# Nanobody substitutions at the interface with a 3H domain-containing protein

Target, a 3H domain-containing protein from Bacillota: MSMSAAQARRQAVAQALEEAVEPVSAAALAERFSVSRQIIVGDVALLRAGGTDILATPRGYLLGGRGGGVERTVACVHAPEEMERELNAIVDAGGEVVDVIVEHPVYGQLTGLLGVRSRYDVAEFVRRVEEHGARPLSALTGGIHLHTVRCPDEKTFRRVRKSLEAENFLLNM

Starting nanobody (VHH), numbered sequentially along the chain: QLQLVESGGGLVQAGGSMRLSCAASRNIDSNIMGWHRQAPGKQRELVAKIEGGSTDAADSVKGRFTISRDNTKNTVYLQMNSLKVEDTAVYYCAAIDLDMLGWYWGQGTQVTVSS

Computed backbone of the complex, before any changes:
């Protein structure tokens, strides 16, 4: 084995922190990896000494730089005439819609930049589409599309997801 | 606003050839362009696309249909060879405009292949 069991665990701890949406306690990591809390504290110390930007808070560990905002992809489906309502559900919850991504079986991945953050931005975008007579990209795939959503924090993103779910816009079974 | 006008359709015998043209009302250099077709009672399907210098065609027409463009004329072509009766359809030119997050197509041109 080219990597020790302890080193493999430390990499897994770093991975868990990269994937986490909230601070992760030493106790939670200890339970997950079947080791003592003392071992997790040591793993984090070694990761920090090695240059991994880990913040220790009263509630647990998180990676530095994550406090500036989050960017997540959501899969959506709706009819073309519901586009304004979908975008408003996101911005009203505090999210920014960065883009629209459509996966077409023959055209491939089509990505268009949006950058809407308010009902005003959404209305302006809808007006431009109507003026130019274009059909929405998502119509190419029967309404199925992805959005990159930027939020100030994970709590805001959870609110965005709940809003989309309540309106039945999420493509998730 | 982008307008697309297809031309060149008509009646052709099986085994024959035909070239369709799509004239765009403005520059299309940065657009992804495609040819779609819709046979009676069937769903519209993409048969060929062109993006920059890269082209692709659906398996059903690969080797027989070739898409090309002339950016100096704002025109896209579909060269159709070895035509079959099942190629009978209305053919539509489409343009994808990623800046508008949308797409356009024209009113179509009828291609009828007789046996």
């Amino acid at each position: 084995m080219s990597m020790s069991a302890a080193q493999a665990r430390r990499q897994a701890v770093a991975q868990a922190l990269e994937e986490a949406v909230e601070p992760v306690s030493a106790a939670a990591l200890a339970e997950r990896f079947s080791v003592s809390r003392q071992i997790i504290v040591g793993d984090v110390a070694l990761l920090r000494a090695g240059g991994t930007d880990i913040l220790a808070t009263p509630r647990g560990y998180l990676l530095g730089g994550r406090g500036g905002g989050v960017e997540r992809t959501v899969a959506c489906v709706h009819a073309p005439e519901e586009m304004e309502r979908e975008l408003n559900a996101i911005v009203d919850a505090g999210g920014e819609v960065v883009d629209v991504i459509v996966e077409h079986p023959v055209y491939g991945q089509l990505t268009g930049l949006l950058g809407v953050r308010s009902r005003y931005d959404v209305a302006e975008f809808v007006r431009r589409v109507e003026e130019h007579g274009a059909r929405p990209l998502s119509a190419l795939t029967g309404g199925i599309h992805l959005h990159t959503v930027r939020c100030p924090d994970e709590k805001t993103f959870r609110r965005v997801r709940k809003s989309l779910e309540a309106e039945n816009f999420l493509l998730n079974m | 606003q982008l307008q697309l006008v297809e031309s060149g359709g008509g009646l052709v015998q099986a085994g024959g050839s035909m070239r369709l043209s799509c004239a765009a009302s403005r520059n299309i250099d940065s657009n992804i362009m495609g040819w779609h077709r819709q046979a009676p009672g069937k769903q519209r399907e993409l048969v060929a696309k062109i993006e920059g210098g890269s082209t692709d065609a659906a398996d059903s027409v690969k080797g027989r249909f070739t898409i090309s463009r002339d950016n100096t004329k704002n025109t896209v072509y579909l060269q159709m060879n070895s035509l079959k009766v099942e190629d009978t359809a209305v053919y539509y030119c489409a343009a994808i405009d990623l800046d508008m997050l949308g797409w356009y197509w024209g009113q179509g041109t009828q291609v009828t292949v007789s046996s």

All structures and outcomes were computed rather than measured, with each effect taken from a comparison of predicted interfaces.

## The CDR3 loop

In step 1, L98Y and M100L together gave a large predicted loss against the starting design, which served as the reference until a variant surpassed it. In the binder's CDR3, Leu98 had rested on target Leu137, and Met100 had lain against target Arg128 and His132. The variant could not be placed reliably, so its new contacts were unknown, and neither substitution was kept.

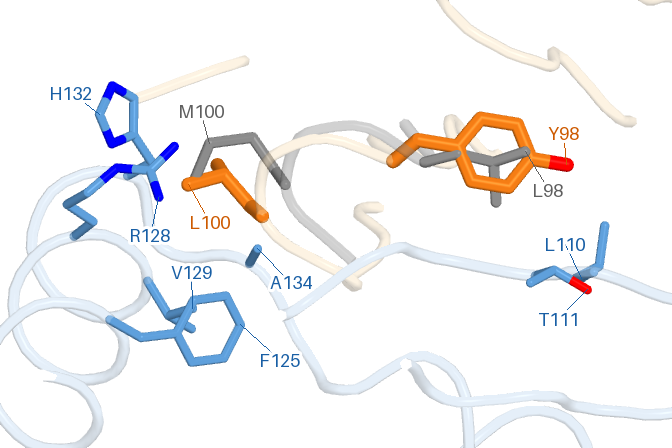
L98Y and M100L near target Leu110, Arg128 and His132, with old side chains in gray, new ones in orange and target residues in blue. These views use one predicted model apiece and draw its polar contacts as dashes; the description keeps to bonds found in a majority of the models.

Step 2 combined I96V with L101F and came out far behind in the prediction. Binder Ile96 had packed against target Tyr107, Leu110 and Leu140. Binder Leu101 had sat among target Gly112, Leu113, Leu114, Phe125 and Leu137, sharing a backbone hydrogen bond with the last. A rigid ring may have crowded that site, or valine may have fallen short of its partners, but no dependable structure distinguished these explanations.

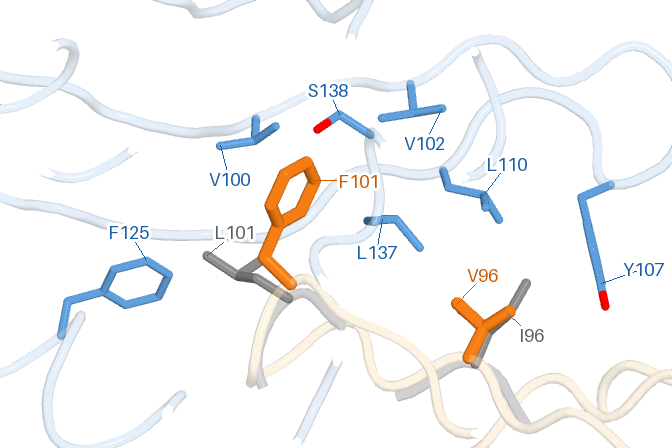
I96V and L101F with target Tyr107, Leu110, Phe125 and Leu137.

G102I, in step 3, left the prediction essentially unchanged. Binder Gly102 had only grazed the target from Ala134 to Leu137, whereas isoleucine packed against target Val129, His132, Ala134 and Arg135. Elsewhere, binder Tyr104 reached target His132, and binder Ile96 lost target Leu110. There appeared to be room for an aliphatic side chain, but it brought no net benefit and glycine was retained.

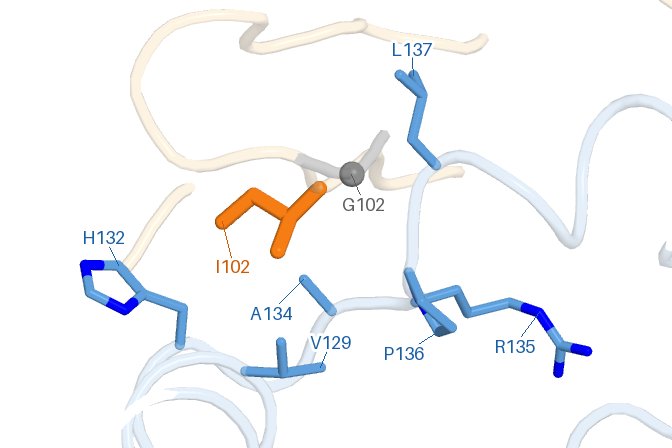
G102I beside target Val129, His132, Ala134 and Arg135.

## CDR1 and the middle of CDR3

Step 4 paired G34D with L98T and produced a predicted loss. Binder Gly34, in CDR1, had made marginal contact with target Tyr107, while binder Leu98 had met target Leu137. The substitutions introduced a charge near an aromatic ring and a shorter, more polar residue at a hydrophobic contact. Either could have been costly, although the variant's position was too uncertain to tell.

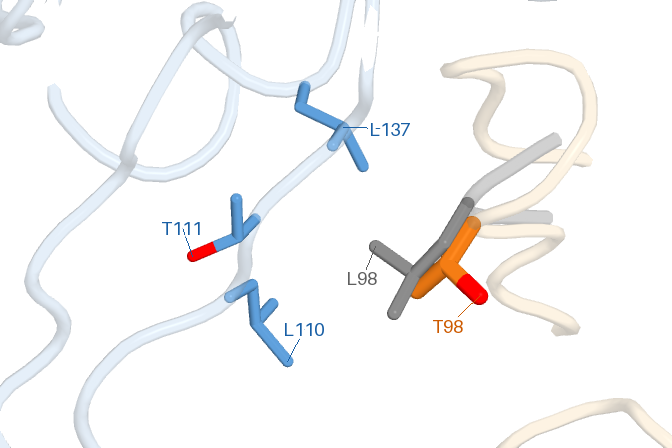
L98T with target Leu110, Thr111 and Leu137.

Tested alone in step 5, M100L came out level with the reference and was not carried forward. Leucine preserved the methionine's contacts with target Arg128 and His132 and added target Ala134. This tolerance suggested that the large loss in step 1 arose from L98Y, either by itself or through the combination.

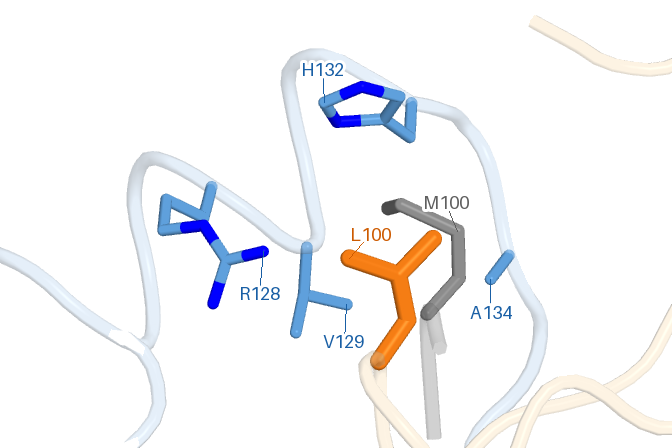
M100L alongside target Arg128, Val129, His132 and Ala134.

In step 6, G102W caused a large predicted loss. The binder's glycine had lain close to target Ala134, Arg135, Pro136 and Leu137, and no credible complex emerged with tryptophan in its place. Since isoleucine had been tolerated, the likely difficulty was the size and rigidity of the indole ring.

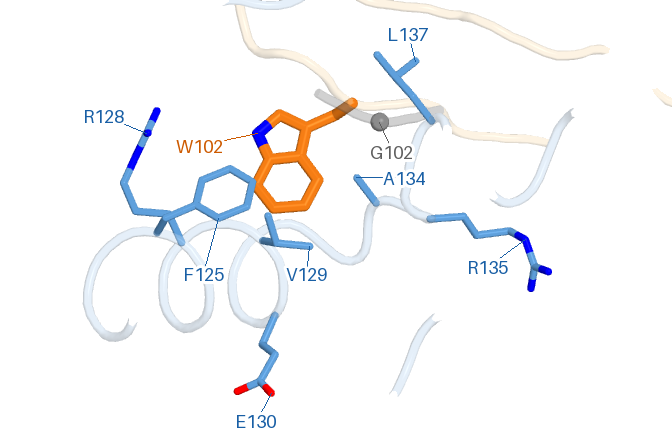
G102W laid onto the reference pose, near target Phe125, Arg128, Val129 and Leu137.

Step 7, G34L with W103V, fell behind in the prediction. Binder Trp103 had packed against target Arg135 and Leu140 and formed hydrogen bonds to the backbone of target Arg135 and Pro136. Valine offered much less surface for such packing, while leucine at binder position 34 added bulk near target Tyr107. The modelled arrangement was unreliable, and the two effects could not be separated.

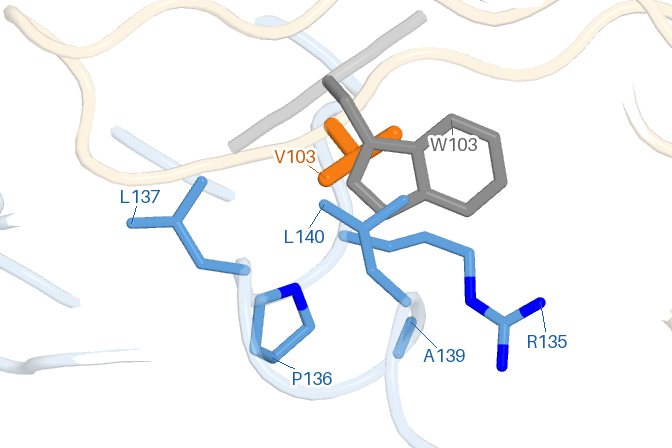
W103V facing target Arg135, Pro136, Ala139 and Leu140.

L98H and L101F, in step 8, led to a large predicted loss. Both binder leucines had touched target Leu137, and their ring-bearing replacements could not be assigned contacts with confidence. Phenylalanine at binder position 101 had now appeared in two large losses, consistent with limited space beside target Phe125, although each time it came with another substitution.

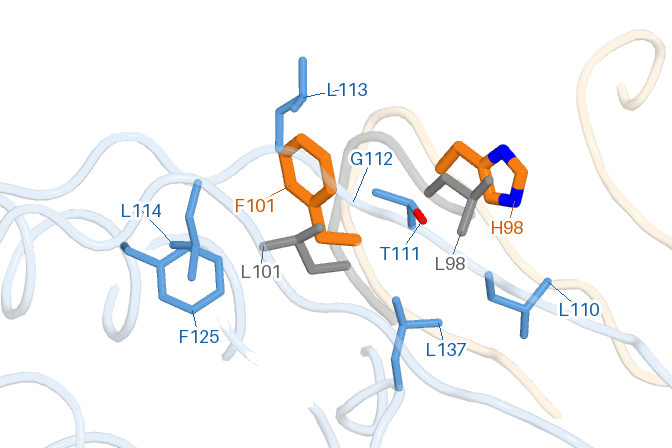
L98H and L101F laid onto the reference pose, with target Leu110 to Leu114, Phe125 and Leu137.

## The CDR3 aromatics and the patch around target Tyr107

Step 9 introduced L98N and Y104H, and the result was a predicted loss. Binder Tyr104 had covered target Gly133 and Ala134, small residues that let a flat ring approach the backbone. Histidine was smaller and more polar, and asparagine was a less natural partner for target Leu137 than leucine. Reduced nonpolar packing was a plausible cause, but no trustworthy structure was available to check it.

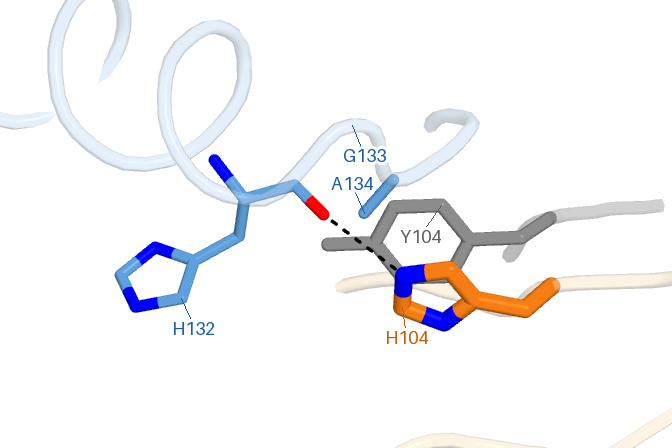
Y104H next to target His132, Gly133 and Ala134.

With K49Q and G102S, step 10 came out behind in the prediction. Binder Lys49, in CDR2, had lain along target Val106 and Tyr107 and hydrogen-bonded to their backbone. The shorter glutamine may have served this loop less well, or serine may have placed a hydroxyl unfavorably where glycine had made little contact. The variant's binding mode remained unresolved.

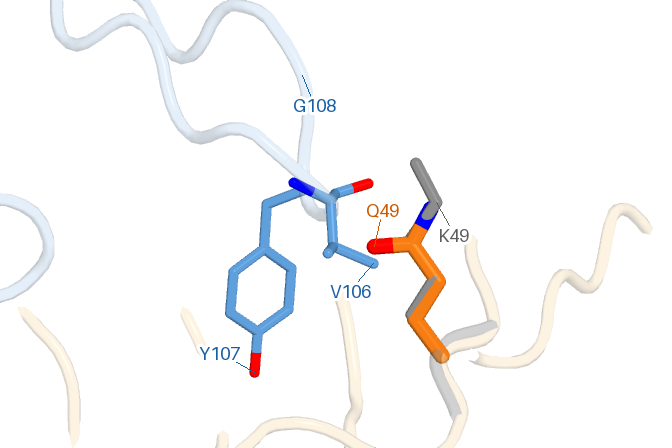
K49Q laid onto the reference pose, beside target Val106, Tyr107 and Gly108.

Step 11 joined G34N to D99K and incurred a large predicted loss. Binder Gly34 had only brushed target Tyr107, as binder Asp99 had target Arg128, and the variant had no well-defined placement, so the contacts did not explain the result. Crowding at position 34 was one possibility, and repulsion between the new lysine and the target arginine was another.

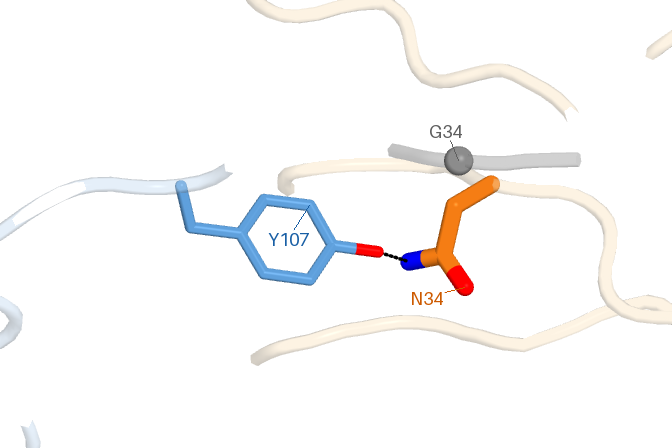
G34N beside target Tyr107.

In step 12, K49Y and W103F gave a predicted gain, and the variant replaced the starting design as the reference. Binder Tyr49 still packed against target Val106 and Tyr107, without the lysine's hydrogen bonds. Binder Phe103 kept the backbone hydrogen bond with target Arg135 and the packing against target Arg135 and Leu140. It gave up the hydrogen bond to target Pro136 but packed against that residue and target Ala139. A closer nonpolar fit may have outweighed the lost bonds, though neither substitution could be credited alone.

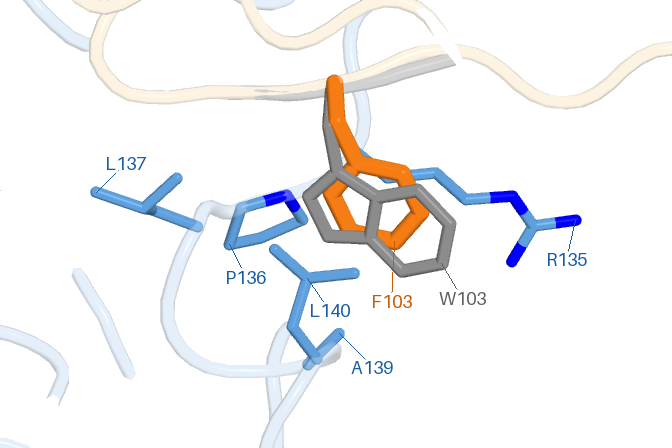
W103F, with the old binder laid onto the new pose, near target Arg135, Pro136, Ala139 and Leu140.

## Binder positions 49 and 98 to 102

L101A, the only substitution in step 13, came out ahead in the prediction and was carried forward. Alanine retained contact with target Gly112 and Phe125 and the backbone hydrogen bond with target Leu137, while releasing target Leu113 and Leu114. Binder Leu98 acquired a backbone hydrogen bond with target Leu113. Meanwhile, binder Met100 lost target Arg128 and Val129, and binder Tyr104 exchanged a hydrogen bond to target His132 for packing. The smaller side chain probably let CDR3 settle against the target strand carrying Leu113, a reading that also fitted the losses involving phenylalanine at position 101.

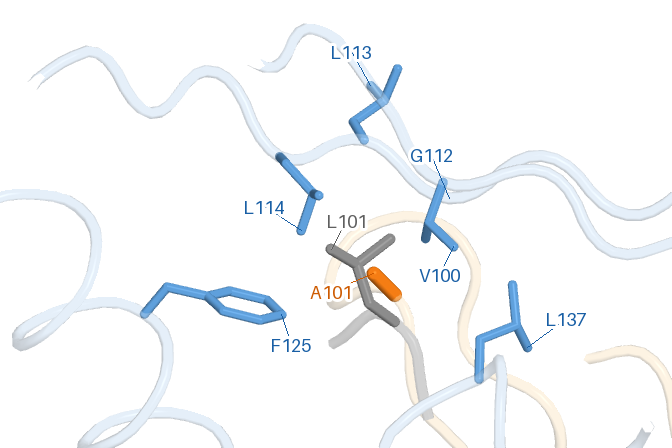
L101A among target Gly112, Leu113, Leu114, Phe125 and Leu137.

Step 14 added Y49W and M100W to this reference and showed a predicted loss. Binder Trp49 touched target Tyr107 but no longer Val106. Binder Trp100 traded target His132 for target Phe125, Arg128, Val129 and Ala134. New backbone hydrogen bonds reached target Leu113 and Gly133, yet binder Ala101 lost target Phe125, and binder Tyr104 lost target His132 and Gly133. The large rings may have made their contacts at the expense of more useful ones, and neither was kept.

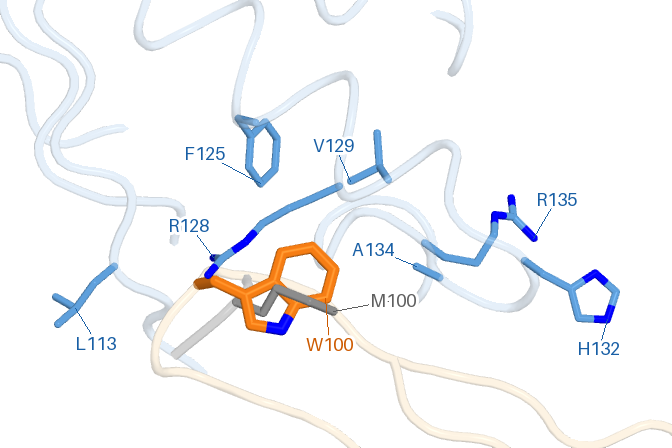
M100W with target Phe125, Arg128, Val129, His132 and Ala134.

M100L and G102L, in step 15, yielded a predicted gain, and both entered the reference. Binder Leu102 packed against Arg128 and Val129 on a target helix that glycine had not reached. Binder Leu100 lost the methionine's contact with target His132 and only skimmed the surface. Binder Tyr104 also left His132, while binder Leu98 gained target Gly112. These contacts pointed toward Leu102, but it was not tested alone, and isoleucine there had been neutral in the starting design.

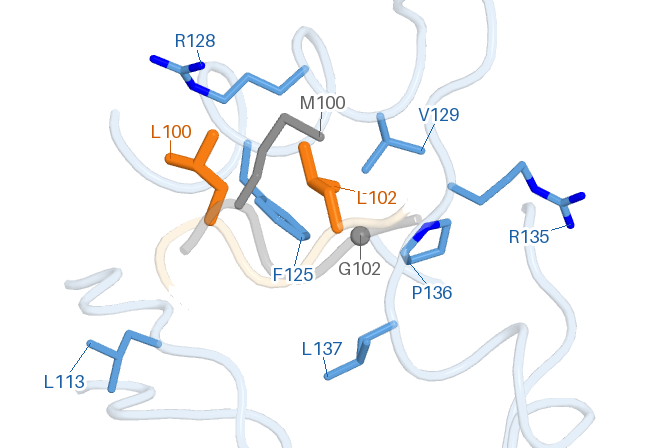
M100L and G102L near target Phe125, Arg128, Val129 and Leu137.

Step 16, Y49R with L98V, ended far behind in the prediction. Binder Arg49 maintained the packing against target Val106 and Tyr107 and added a hydrogen bond to the Val106 backbone. Binder Val98 kept the backbone bond with target Leu113 but touched target Leu110 in place of Gly112 and Leu137, and binder Phe103 also lost target Leu137. Uncovering that hydrophobic residue may have contributed, although a cost from the arginine could not be excluded.

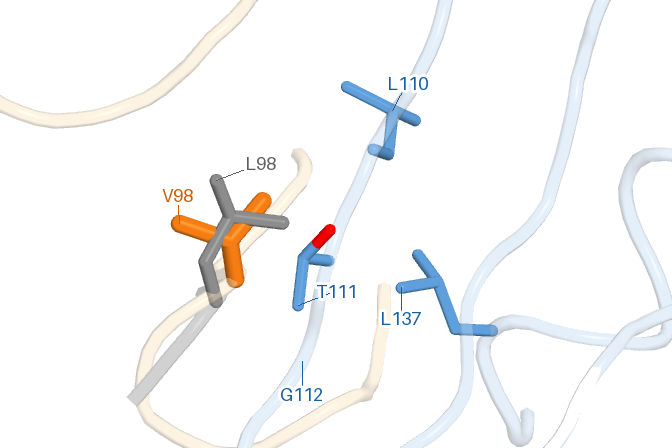
L98V with target Leu110, Thr111, Gly112 and Leu137.

In step 17, L98V and L102G brought a predicted loss, leaving the reference in place. Binder Val98 made only glancing contact with target Thr111 to Leu113, without the backbone hydrogen bond, and binder Gly102 no longer reached target Arg128 and Val129. Binder Leu100 picked up target Val129 and His132, and binder Tyr104 bonded to the His132 backbone, but binder Ala101 lost target Leu114. The new contacts apparently did not make up for the two missing leucines.

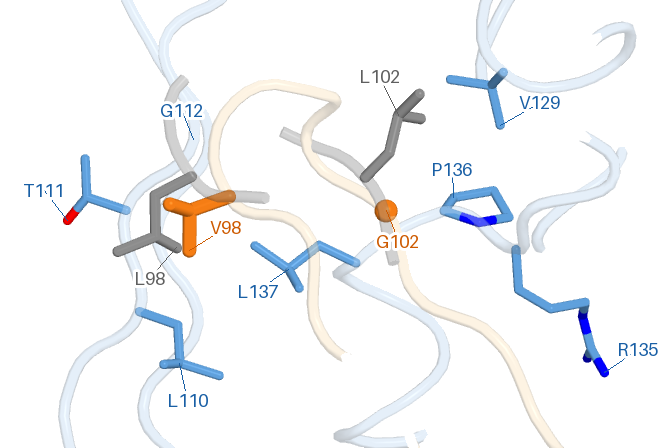
L98V and L102G with target Gly112, Val129, Arg135 and Leu137.

## The interface as a whole

The best design was that of step 15, carrying K49Y, M100L, L101A, G102L and W103F. It showed a large predicted gain over the start, and its interface was modelled with confidence.

Final nanobody: QLQLVESGGGLVQAGGSMRLSCAASRNIDSNIMGWHRQAPGKQRELVAYIEGGSTDAADSVKGRFTISRDNTKNTVYLQMNSLKVEDTAVYYCAAIDLDLALFYWGQGTQVTVSS

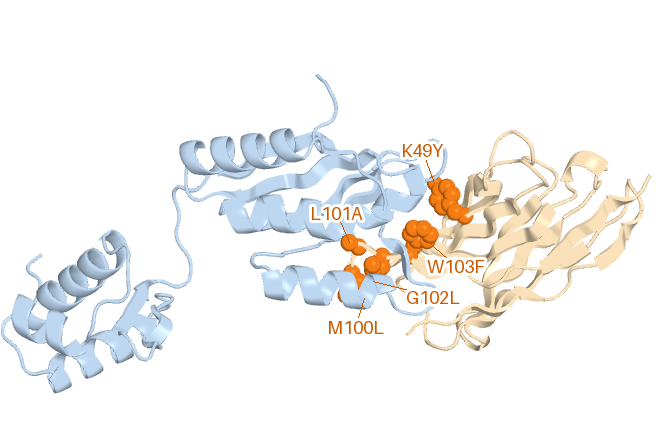
The final complex, with the target in pale blue, the binder in pale orange and side chains that differ from the start as orange spheres.

The predictions favored a binder that engaged two neighboring regions. In the first, target Tyr107 was surrounded by binder Ile32, His36, Leu46, Tyr49 and Ile96, a largely nonpolar set in which His36 supplied a hydrogen bond. In the second, CDR3 made backbone hydrogen bonds from binder positions 98, 101 and 103 to target Leu113, Leu137 and Arg135, respectively. The preferred side chains were leucine at 98 to reach target Leu137, a small residue at 101, a medium aliphatic residue at 102 against the helix, and aromatic rings at 103 and 104. Position 100 accepted methionine or leucine. Among the gains, only that of alanine at 101 was isolated.

The clearest feature to avoid was tryptophan at 102. The predictions also disfavored variants with phenylalanine at 101 and every variant that replaced Gly34 or Leu98, although those substitutions always came in pairs. Added contacts or hydrogen bonds did not by themselves ensure a gain, and the favored side chains appeared to be those sized to let the CDR3 backbone lie against the target.